Tuning an antibody Fv against ModE

A tryptophan on one helix of ModE, a bacterial DNA-binding transcriptional regulator, offers its broad indole ring to an antibody Fv. Structures and binding changes alike come from computation, not from the lab.

Target sequence: MASIPYPRKYKLKIQVFNEQPDFGPGVATILSLVKETHSLRQACASIHMSYSKGWKIIGRAEQDLGFSLLEGTIGGSQGGGSHLTPEAEEMLERYNAFMAEAQSSVDALFHKYFS

Starting Fv: VH: DVQLQESGPSLVKPSQTLSLTCSVTGDIYKVKYPSWIRKFPGNRLEYMGYVTVKGKTTYNPSLKSRISITRDTSKNQYYLDLNSVTTEDTATYYCANRLFGYWGQGTLVTVSA VL: DIVLTQSPATLSVTPGNSVSLSCRASQSIDMRLHWYQQKSHESPRLLIKYADLLLSGIPSRFSGSGSGTDFTLSINSVETEDFGMYFCQQDMSAPRTFGGGTKLEIK

Folding the sequences together gives this model.
């Protein structure tokens, strides 16, 4: 037993939802990237995800949450883009705060049981 | 389950204000930020606008000078006022969530002298 | 405003056959095209979001395709419950707009 080391790392994935667990780290990453780039196409490309898959991920999360996550950008010289809705910005902020506090708590638990 | 229901007068005279209420019951969290949509005779649908929980409004520019959407979150009710109506405002009025996934039954409003 | 043109205005079909309904946008709306069904005396029912995402509870005989300006709703093996009006709707540019509708009726 002393010759077998405990795990040194863990990975935490939390999904939040009403009926289907469709809002988690993947959606949060996409929304963060769209907030920065104003482009779902660029957001998907930067994480090697197809544009069509990006829309399906957003659409499923929207269906579960009951509000829109992205709106089209009007009048862009390059054919438009995307930006977060006010609801999506609030949701992302809440999710990130929840994850940060959860991560801190789970770090303590991980060290308690695998030290 | 969630229910949306439109209520208000079925007949309004020209130049008056059309006032409707959308009442949300049941699982109210499925219907955040209701919108108003109307269907004219001849099956044309028109998006009218919505209001957020914090009171921010977004209106169809074609209605901007005449429309007001408000809410009472304590009653889970959302209100449509359309000023200075004409016979062209005769339509079936619906409330729905922003995603248009949940709709009320609709209420026909006739504008006639 | 972005104009959505649906064709044909009326489509007559015998149950069991397949149909395609067209929606054309006056300018690119990317993938931001949604499809609704409205039967007589009922409220509209959302079928498809973002051109091709079939919603939960919608029969798999419905499908959507297209991007940019040209979009198609397909119904494989039409059933008697499918007759009614079909509308497309865009949310790329404010105001959100609907197409004029296609009436699907029994032949």
């Amino acid at each position: 037993m002393a010759s077998i080391p405990y795990p040194r790392k863990y990975k935490l994935k939390i999904q939040v939802f009403n009926e289907q667990p469709d809002f988690g780290p993947g959606v949060a990453t996409i929304l963060s990237l769209v907030k920065e780039t104003h482009s779902l196409r660029q957001a998907c490309a930067s994480i090697h995800m197809s544009y069509s898959k990006g829309w399906k991920i957003i659409g499923r999360a929207e269906q579960d949450l009951g509000f829109s996550l992205l709106e089209g950008t009007i009048g862009g010289s390059q054919g438009g883009g995307s930006h977060l809705t006010p609801e999506a910005e609030e949701m992302l902020e809440r999710y990130n705060a929840f994850m940060a506090e959860a991560q801190s708590s789970v770090d303590a638990l991980f060290h308690k049981y695998f030290s | 389950d969630v229910q949306l229901q439109e209520s208000g007068p079925s007949l309004v005279k020209p130049s008056q204000t059309l006032s409707l209420t959308c009442s949300v019951t049941g699982d109210i969290y499925k219907v955040k930020y209701p919108s108003w949509i109307r269907k004219f005779p001849g099956n044309r649908l028109e998006y009218m606008g919505y209001v957020t929980v914090k009171g921010k409004t977004t209106y169809n520019p074609s209605l901007k000078s005449r429309i007001s959407i408000t809410r009472d979150t304590s009653k889970n009710q959302y209100y449509l006022d359309l000023n200075s109506v004409t016979t062209e405002d005769t339509a079936t009025y619906y409330c729905a969530n922003r995603l248009f996934g949940y709709w009320g039954q609709g209420t026909l409003v006739t504008v006639s002298a | 405003d972005i104009v959505l043109t649906q064709s044909p205005a009326t489509l007559s079909v015998t149950p069991g056959n397949s149909v395609s309904l067209s929606c054309r946008a006056s300018q690119s709306i990317d993938m931001r095209l949604h499809w609704y069904q409205q039967k007589s005396h009922e409220s509209p029912r959302l079928l498809i979001k973002y051109a091709d995402l079939l919603l939960s509870g919608i029969p798999s005989r419905f499908s959507g395709s297209g991007s940019g300006t040209d979009f198609t709703l397909s119904i494989n093996s039409v059933e008697t419950e499918d007759f009614g009006m079909y509308f497309c709707q865009q949310d790329m540019s404010a105001p959100r707009t609907f197409g004029g509708g296609t009436k699907l009726e029994i032949k």

Numbering is sequential along each chain. Antibody residues carry HC or LC, for heavy or light chain, and unmarked residues belong to ModE. Initially, LC Met31, LC Arg32 and LC Tyr50 surround the tryptophan, Trp55, while HC Tyr33 and HC Leu99 rest on a loop bearing Phe67. Each mutant is built on the current lead, the best design so far, and compared with it.

The first mutant pairs LC Y50I with LC A94W, and the predicted effect on binding is very unfavorable. LC Tyr50, in CDR-L2, lies against Trp55 and Gly59 and hydrogen-bonds to Glu62, whereas LC Ala94 has no stable contact. The mutant cannot be placed reliably on ModE. Either the lost ring or the added bulk could be responsible.

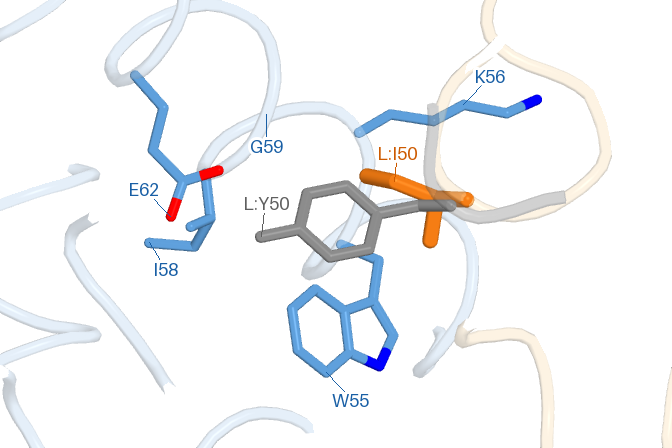
LC Y50I beside Trp55, Gly59 and Glu62, with the old side chain gray, the new one orange and target residues blue. The close-ups each come from a single predicted structure, whose polar contacts are dashed; the discussion ignores those that don't recur across predictions.

LC R32I performs far worse than the current lead in the model. This CDR-L1 arginine stretches along Trp55 and the strand from Leu70 to Gly72, hydrogen-bonding to the Leu70 backbone. Isoleucine lacks both its reach and its donor groups, and no dependable pose emerges.

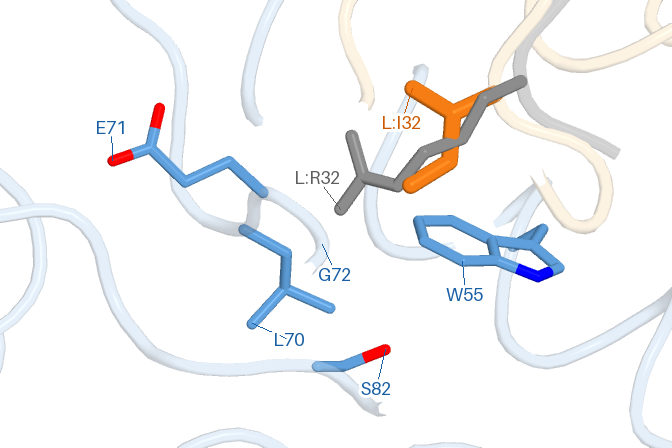
LC R32I with Trp55, Leu70, Glu71 and Gly72.

With LC R32S, predicted affinity is also much lower, and the binding mode is again uncertain. Serine can donate a hydrogen bond but is probably too short to span the helix and strand. Polarity alone seems insufficient.

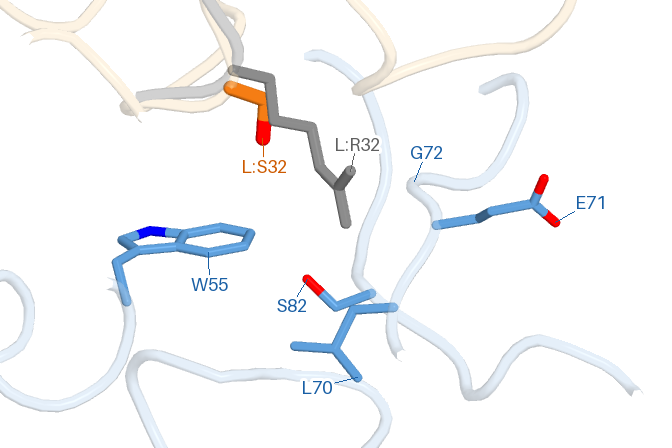
LC R32S with Trp55 and the strand from Leu70 to Gly72.

For HC R98Q, the predicted outcome is a gain of affinity. The CDR-H3 arginine forms salt bridges with Glu71 and Glu87. Glutamine gives these up but hydrogen-bonds to Glu87 and settles against Phe67 and Ser68. HC Tyr50 also bonds to Glu87, and HC Thr52 and HC Val53 reach Pro86. Closer packing appears to outweigh the ion pairs, which pay a price in desolvation. This mutant becomes the current lead.

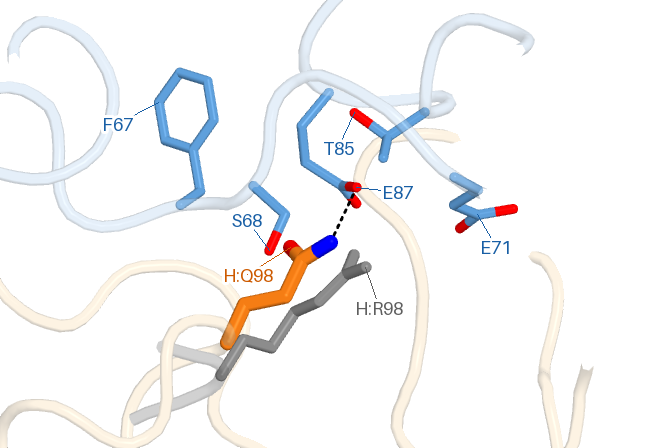
HC R98Q among Phe67, Ser68, Glu71 and Glu87.

In silico, LC D30I should lower affinity. The CDR-L1 aspartate pairs with Arg41 and hydrogen-bonds to Tyr51, while isoleucine offers only nonpolar contact with Tyr51 and Trp55. The Fv shifts, and HC Lys30 loses its salt bridge to Glu19. Despite some new contacts, the altered fit may be what costs binding.

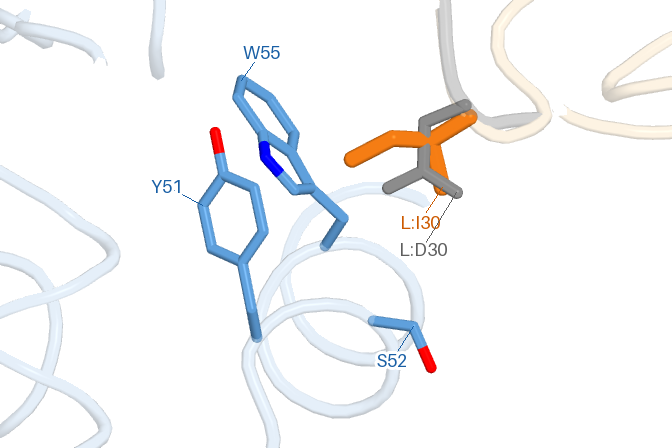
LC D30I near Tyr51, Ser52 and Trp55, with the old binder superimposed on the new pose.

With LC S93V, the Fv is predicted to rank alongside the current lead. The CDR-L3 serine only grazes Ile74, and valine similarly brushes Thr73 and Gly76. Neighboring residues gain backbone hydrogen bonds to Gly72 and Thr73 without evident benefit, and serine stays.

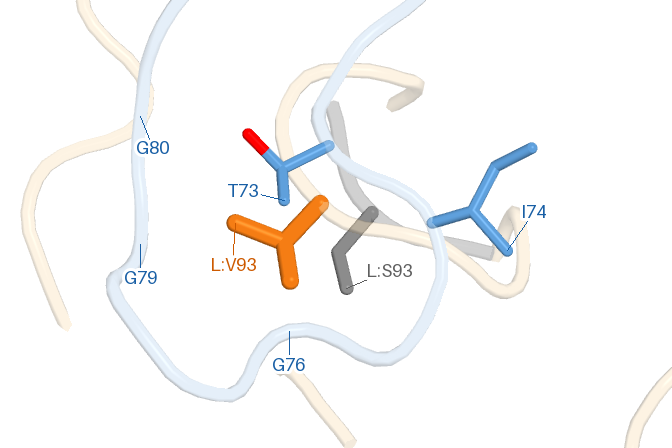
LC S93V near Thr73, Ile74 and Gly76.

The computed verdict on HC Y29L is neutral. This CDR-H1 tyrosine makes glancing contact with Asn18 and Leu65, and leucine makes none that persists. The position seems peripheral, and the lead is unchanged.

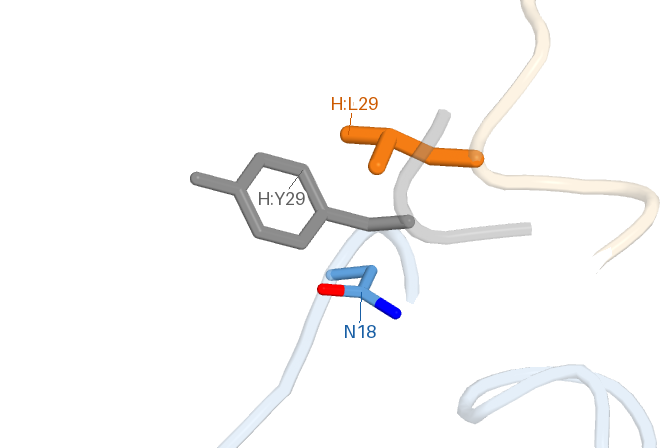
HC Y29L near Asn18.

LC Y50R is modelled to perform far worse than the current lead. Arginine forms a salt bridge with Glu62 but abandons the tyrosine's packing on Trp55 and Gly59. LC Met31 also leaves Trp55, and HC Tyr33 leaves Phe67. Glycine exposes a flat patch of helix, which a ring probably covers better than a flexible chain.

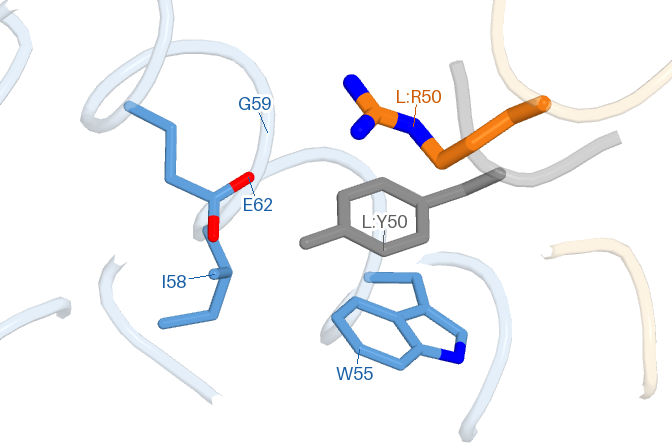
LC Y50R with Trp55, Ile58, Gly59 and Glu62.

Combining HC V53L and HC L99I gives higher predicted affinity. In CDR-H2, the new leucine keeps contact with Glu90 but loses Pro86 and Glu87. In CDR-H3, isoleucine trades Ser68 for Gln63 while holding Glu62, Gly66 and Phe67. These contacts do not readily explain the gain, and neither mutation can claim it alone. Both are carried forward.

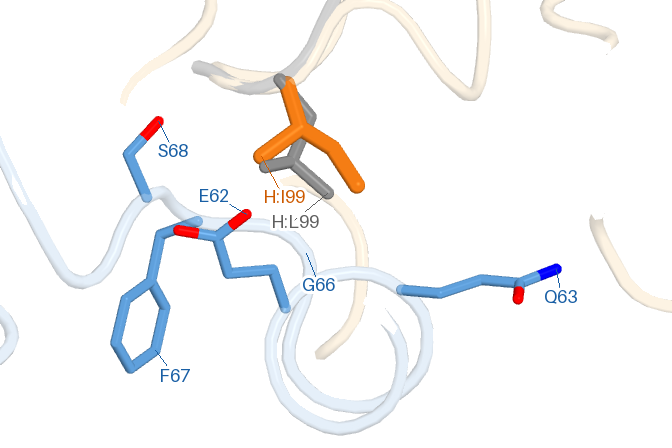
HC L99I with Glu62, Gln63, Gly66, Phe67 and Ser68.

For HC T52Y, the prediction is essentially no change in affinity. The CDR-H2 threonine scarcely reaches Glu87, whereas tyrosine lies against both Pro86 and Glu87. Extra surface here apparently adds little, and threonine is retained.

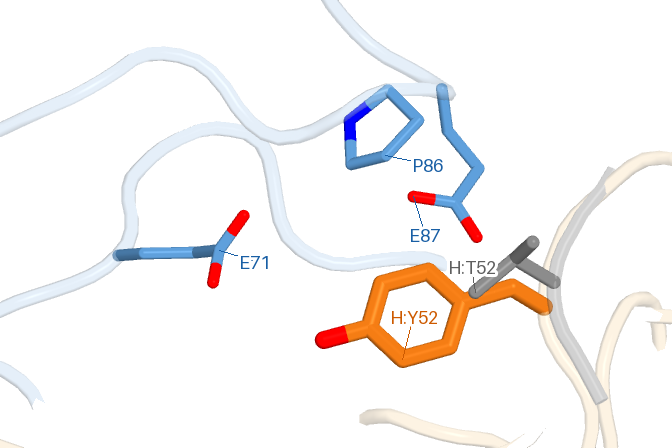
HC T52Y beside Pro86 and Glu87.

Together, HC Y29F and LC Y50K should sharply lower affinity in silico. Phenylalanine preserves the faint contacts with Asn18 and Leu65. Lysine still touches Trp55 and Gly59 and pairs with Glu62, but LC Arg32 loses its bond to the Leu70 backbone. Since HC position 29 tolerates leucine, lysine is the likelier cause.

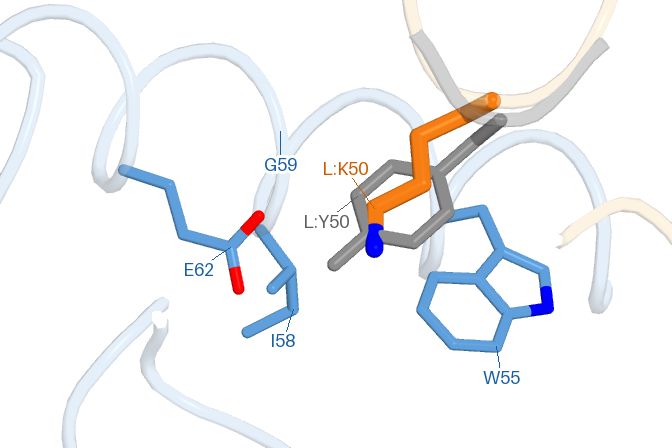
LC Y50K with Trp55, Ile58, Gly59 and Glu62.

With HC L53I and LC Y50F, the Fv is expected to rank level with the current lead. Isoleucine regains Pro86 and Glu87. Phenylalanine cannot hydrogen-bond to Glu62, yet keeps the tyrosine's packing and adds Ile58. This suggests that the ring matters more than the hydroxyl, although the two mutations could offset each other. Neither is kept.

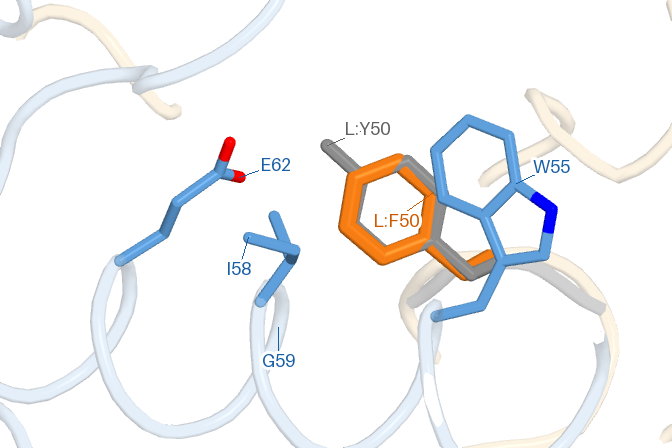
LC Y50F against Trp55, Ile58, Gly59 and Glu62.

The pairing of HC L53Y and LC R32H is computed to be unfavorable. Tyrosine adds contact with Pro86 and Glu87, including a hydrogen bond to the Pro86 backbone. Histidine keeps the arginine's packing on Trp55, Glu71 and Gly72 but misses the Leu70 backbone. That lost bond fits the earlier results at LC position 32, though the tyrosine may share the blame.

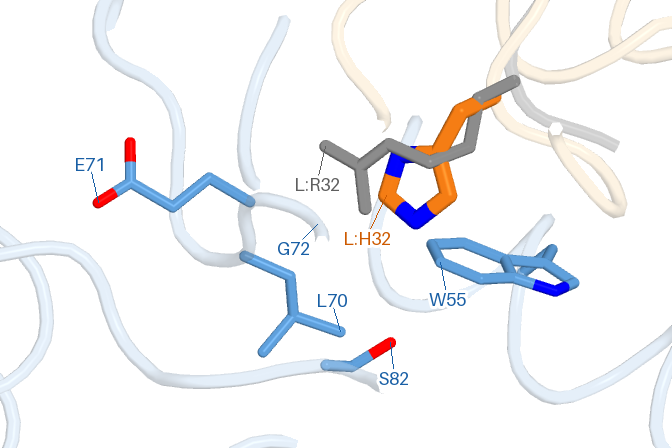
LC R32H with Trp55, Leu70, Glu71 and Gly72.

LC D52E performs better than the current lead in the model. The CDR-L2 aspartate falls just short of firm contact with Ser52 and Lys56. Glutamate, one methylene longer, hydrogen-bonds to Ser52, and LC Met31 gains contact with Tyr51. With charge unchanged, reach is the likely explanation. The mutation joins the lead.

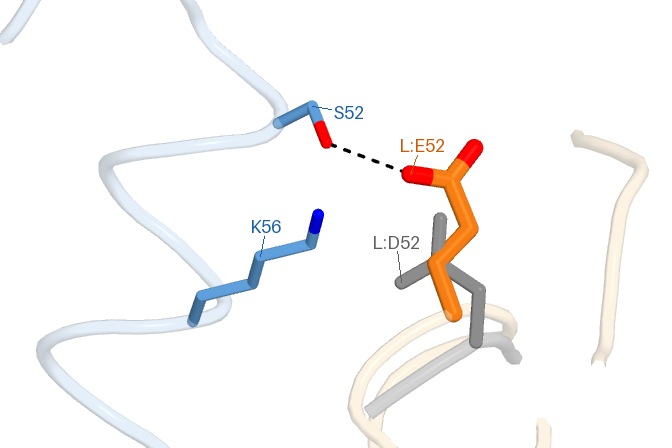
LC D52E near Ser52 and Lys56.

With HC I99V and LC D30L, predicted affinity is higher. Valine exchanges Ser68 for Glu62 and keeps Gln63, Gly66 and Phe67. Leucine gives up the aspartate's bonds to Arg41 and Tyr51 to lie against Trp55 and Gly81, while LC Lys49 gains a hydrogen bond to Gln63. Because isoleucine fares worse at LC position 30, hydrophobicity alone is an unlikely explanation; leucine's shape or the accompanying valine may matter. Both mutations are adopted.

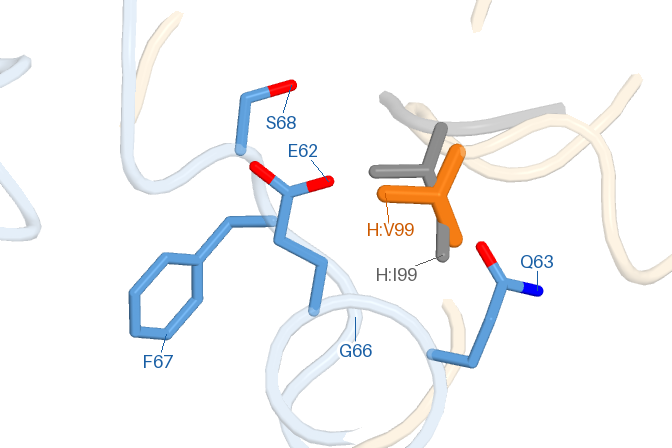
HC I99V with Glu62, Gln63, Gly66, Phe67 and Ser68.

For HC V99E with LC E52D, the predicted outcome is a large loss of affinity, and the complex has no trustworthy pose. Aspartate restores the shorter side chain that did not bond to Ser52. Glutamate puts a negative charge where valine sat against Glu62 and Phe67. Since earlier leads tolerate the aspartate, repulsion and charge burial at HC position 99 are the stronger suspects.

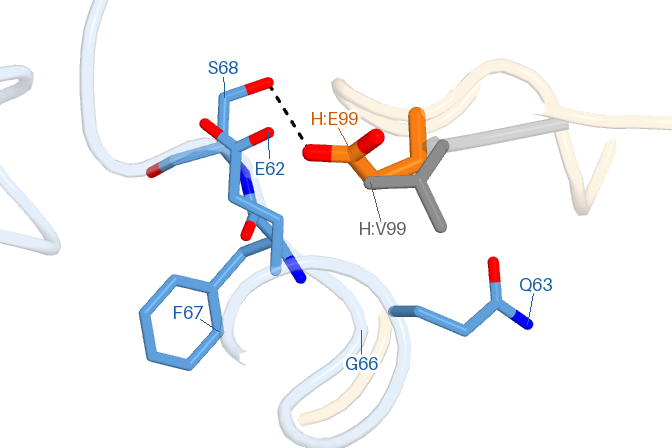
HC V99E with Glu62, Gln63, Gly66 and Phe67.

The best design overall carries HC V53L, HC R98Q, HC L99V, LC D30L and LC D52E. Its interface is modelled with confidence, and it is predicted to bind far better than the starting Fv.

Final Fv: VH: DVQLQESGPSLVKPSQTLSLTCSVTGDIYKVKYPSWIRKFPGNRLEYMGYVTLKGKTTYNPSLKSRISITRDTSKNQYYLDLNSVTTEDTATYYCANQVFGYWGQGTLVTVSA VL: DIVLTQSPATLSVTPGNSVSLSCRASQSILMRLHWYQQKSHESPRLLIKYAELLLSGIPSRFSGSGSGTDFTLSINSVETEDFGMYFCQQDMSAPRTFGGGTKLEIK

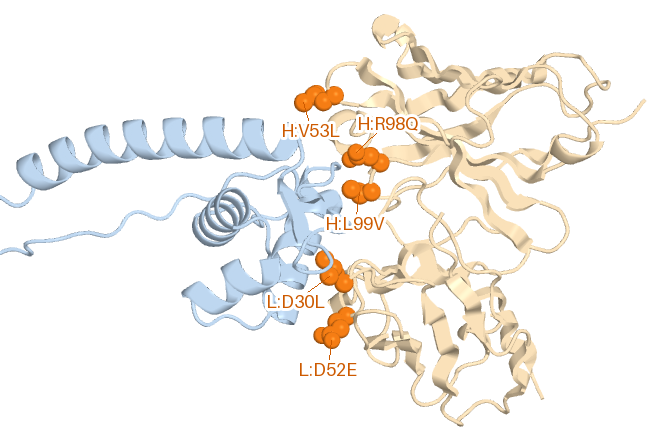
The final complex, with ModE pale blue, the Fv pale orange and side chains that differ from the start as orange spheres.

The predictions favor a binder that encloses Trp55 and covers the adjoining helix. They call for an aromatic ring at LC position 50, over Trp55 and Gly59, and arginine at LC position 32, reaching the Leu70 backbone. Glutamate at LC position 52 has the length to meet Ser52. Near Phe67, they favor neutral glutamine at HC position 98 and a compact aliphatic residue at HC position 99. Leucines at LC position 30 and HC position 53 are supported only as members of pairs.

The changes to avoid are shortening LC Arg32, replacing the LC Tyr50 ring with a cation, putting isoleucine at LC position 30 and, probably, placing an acid beside Glu62. Mutations at HC positions 29 and 52 and LC position 93 make little predicted difference. On this surface, side-chain shape and reach appear to be better guides than the opportunity for a salt bridge.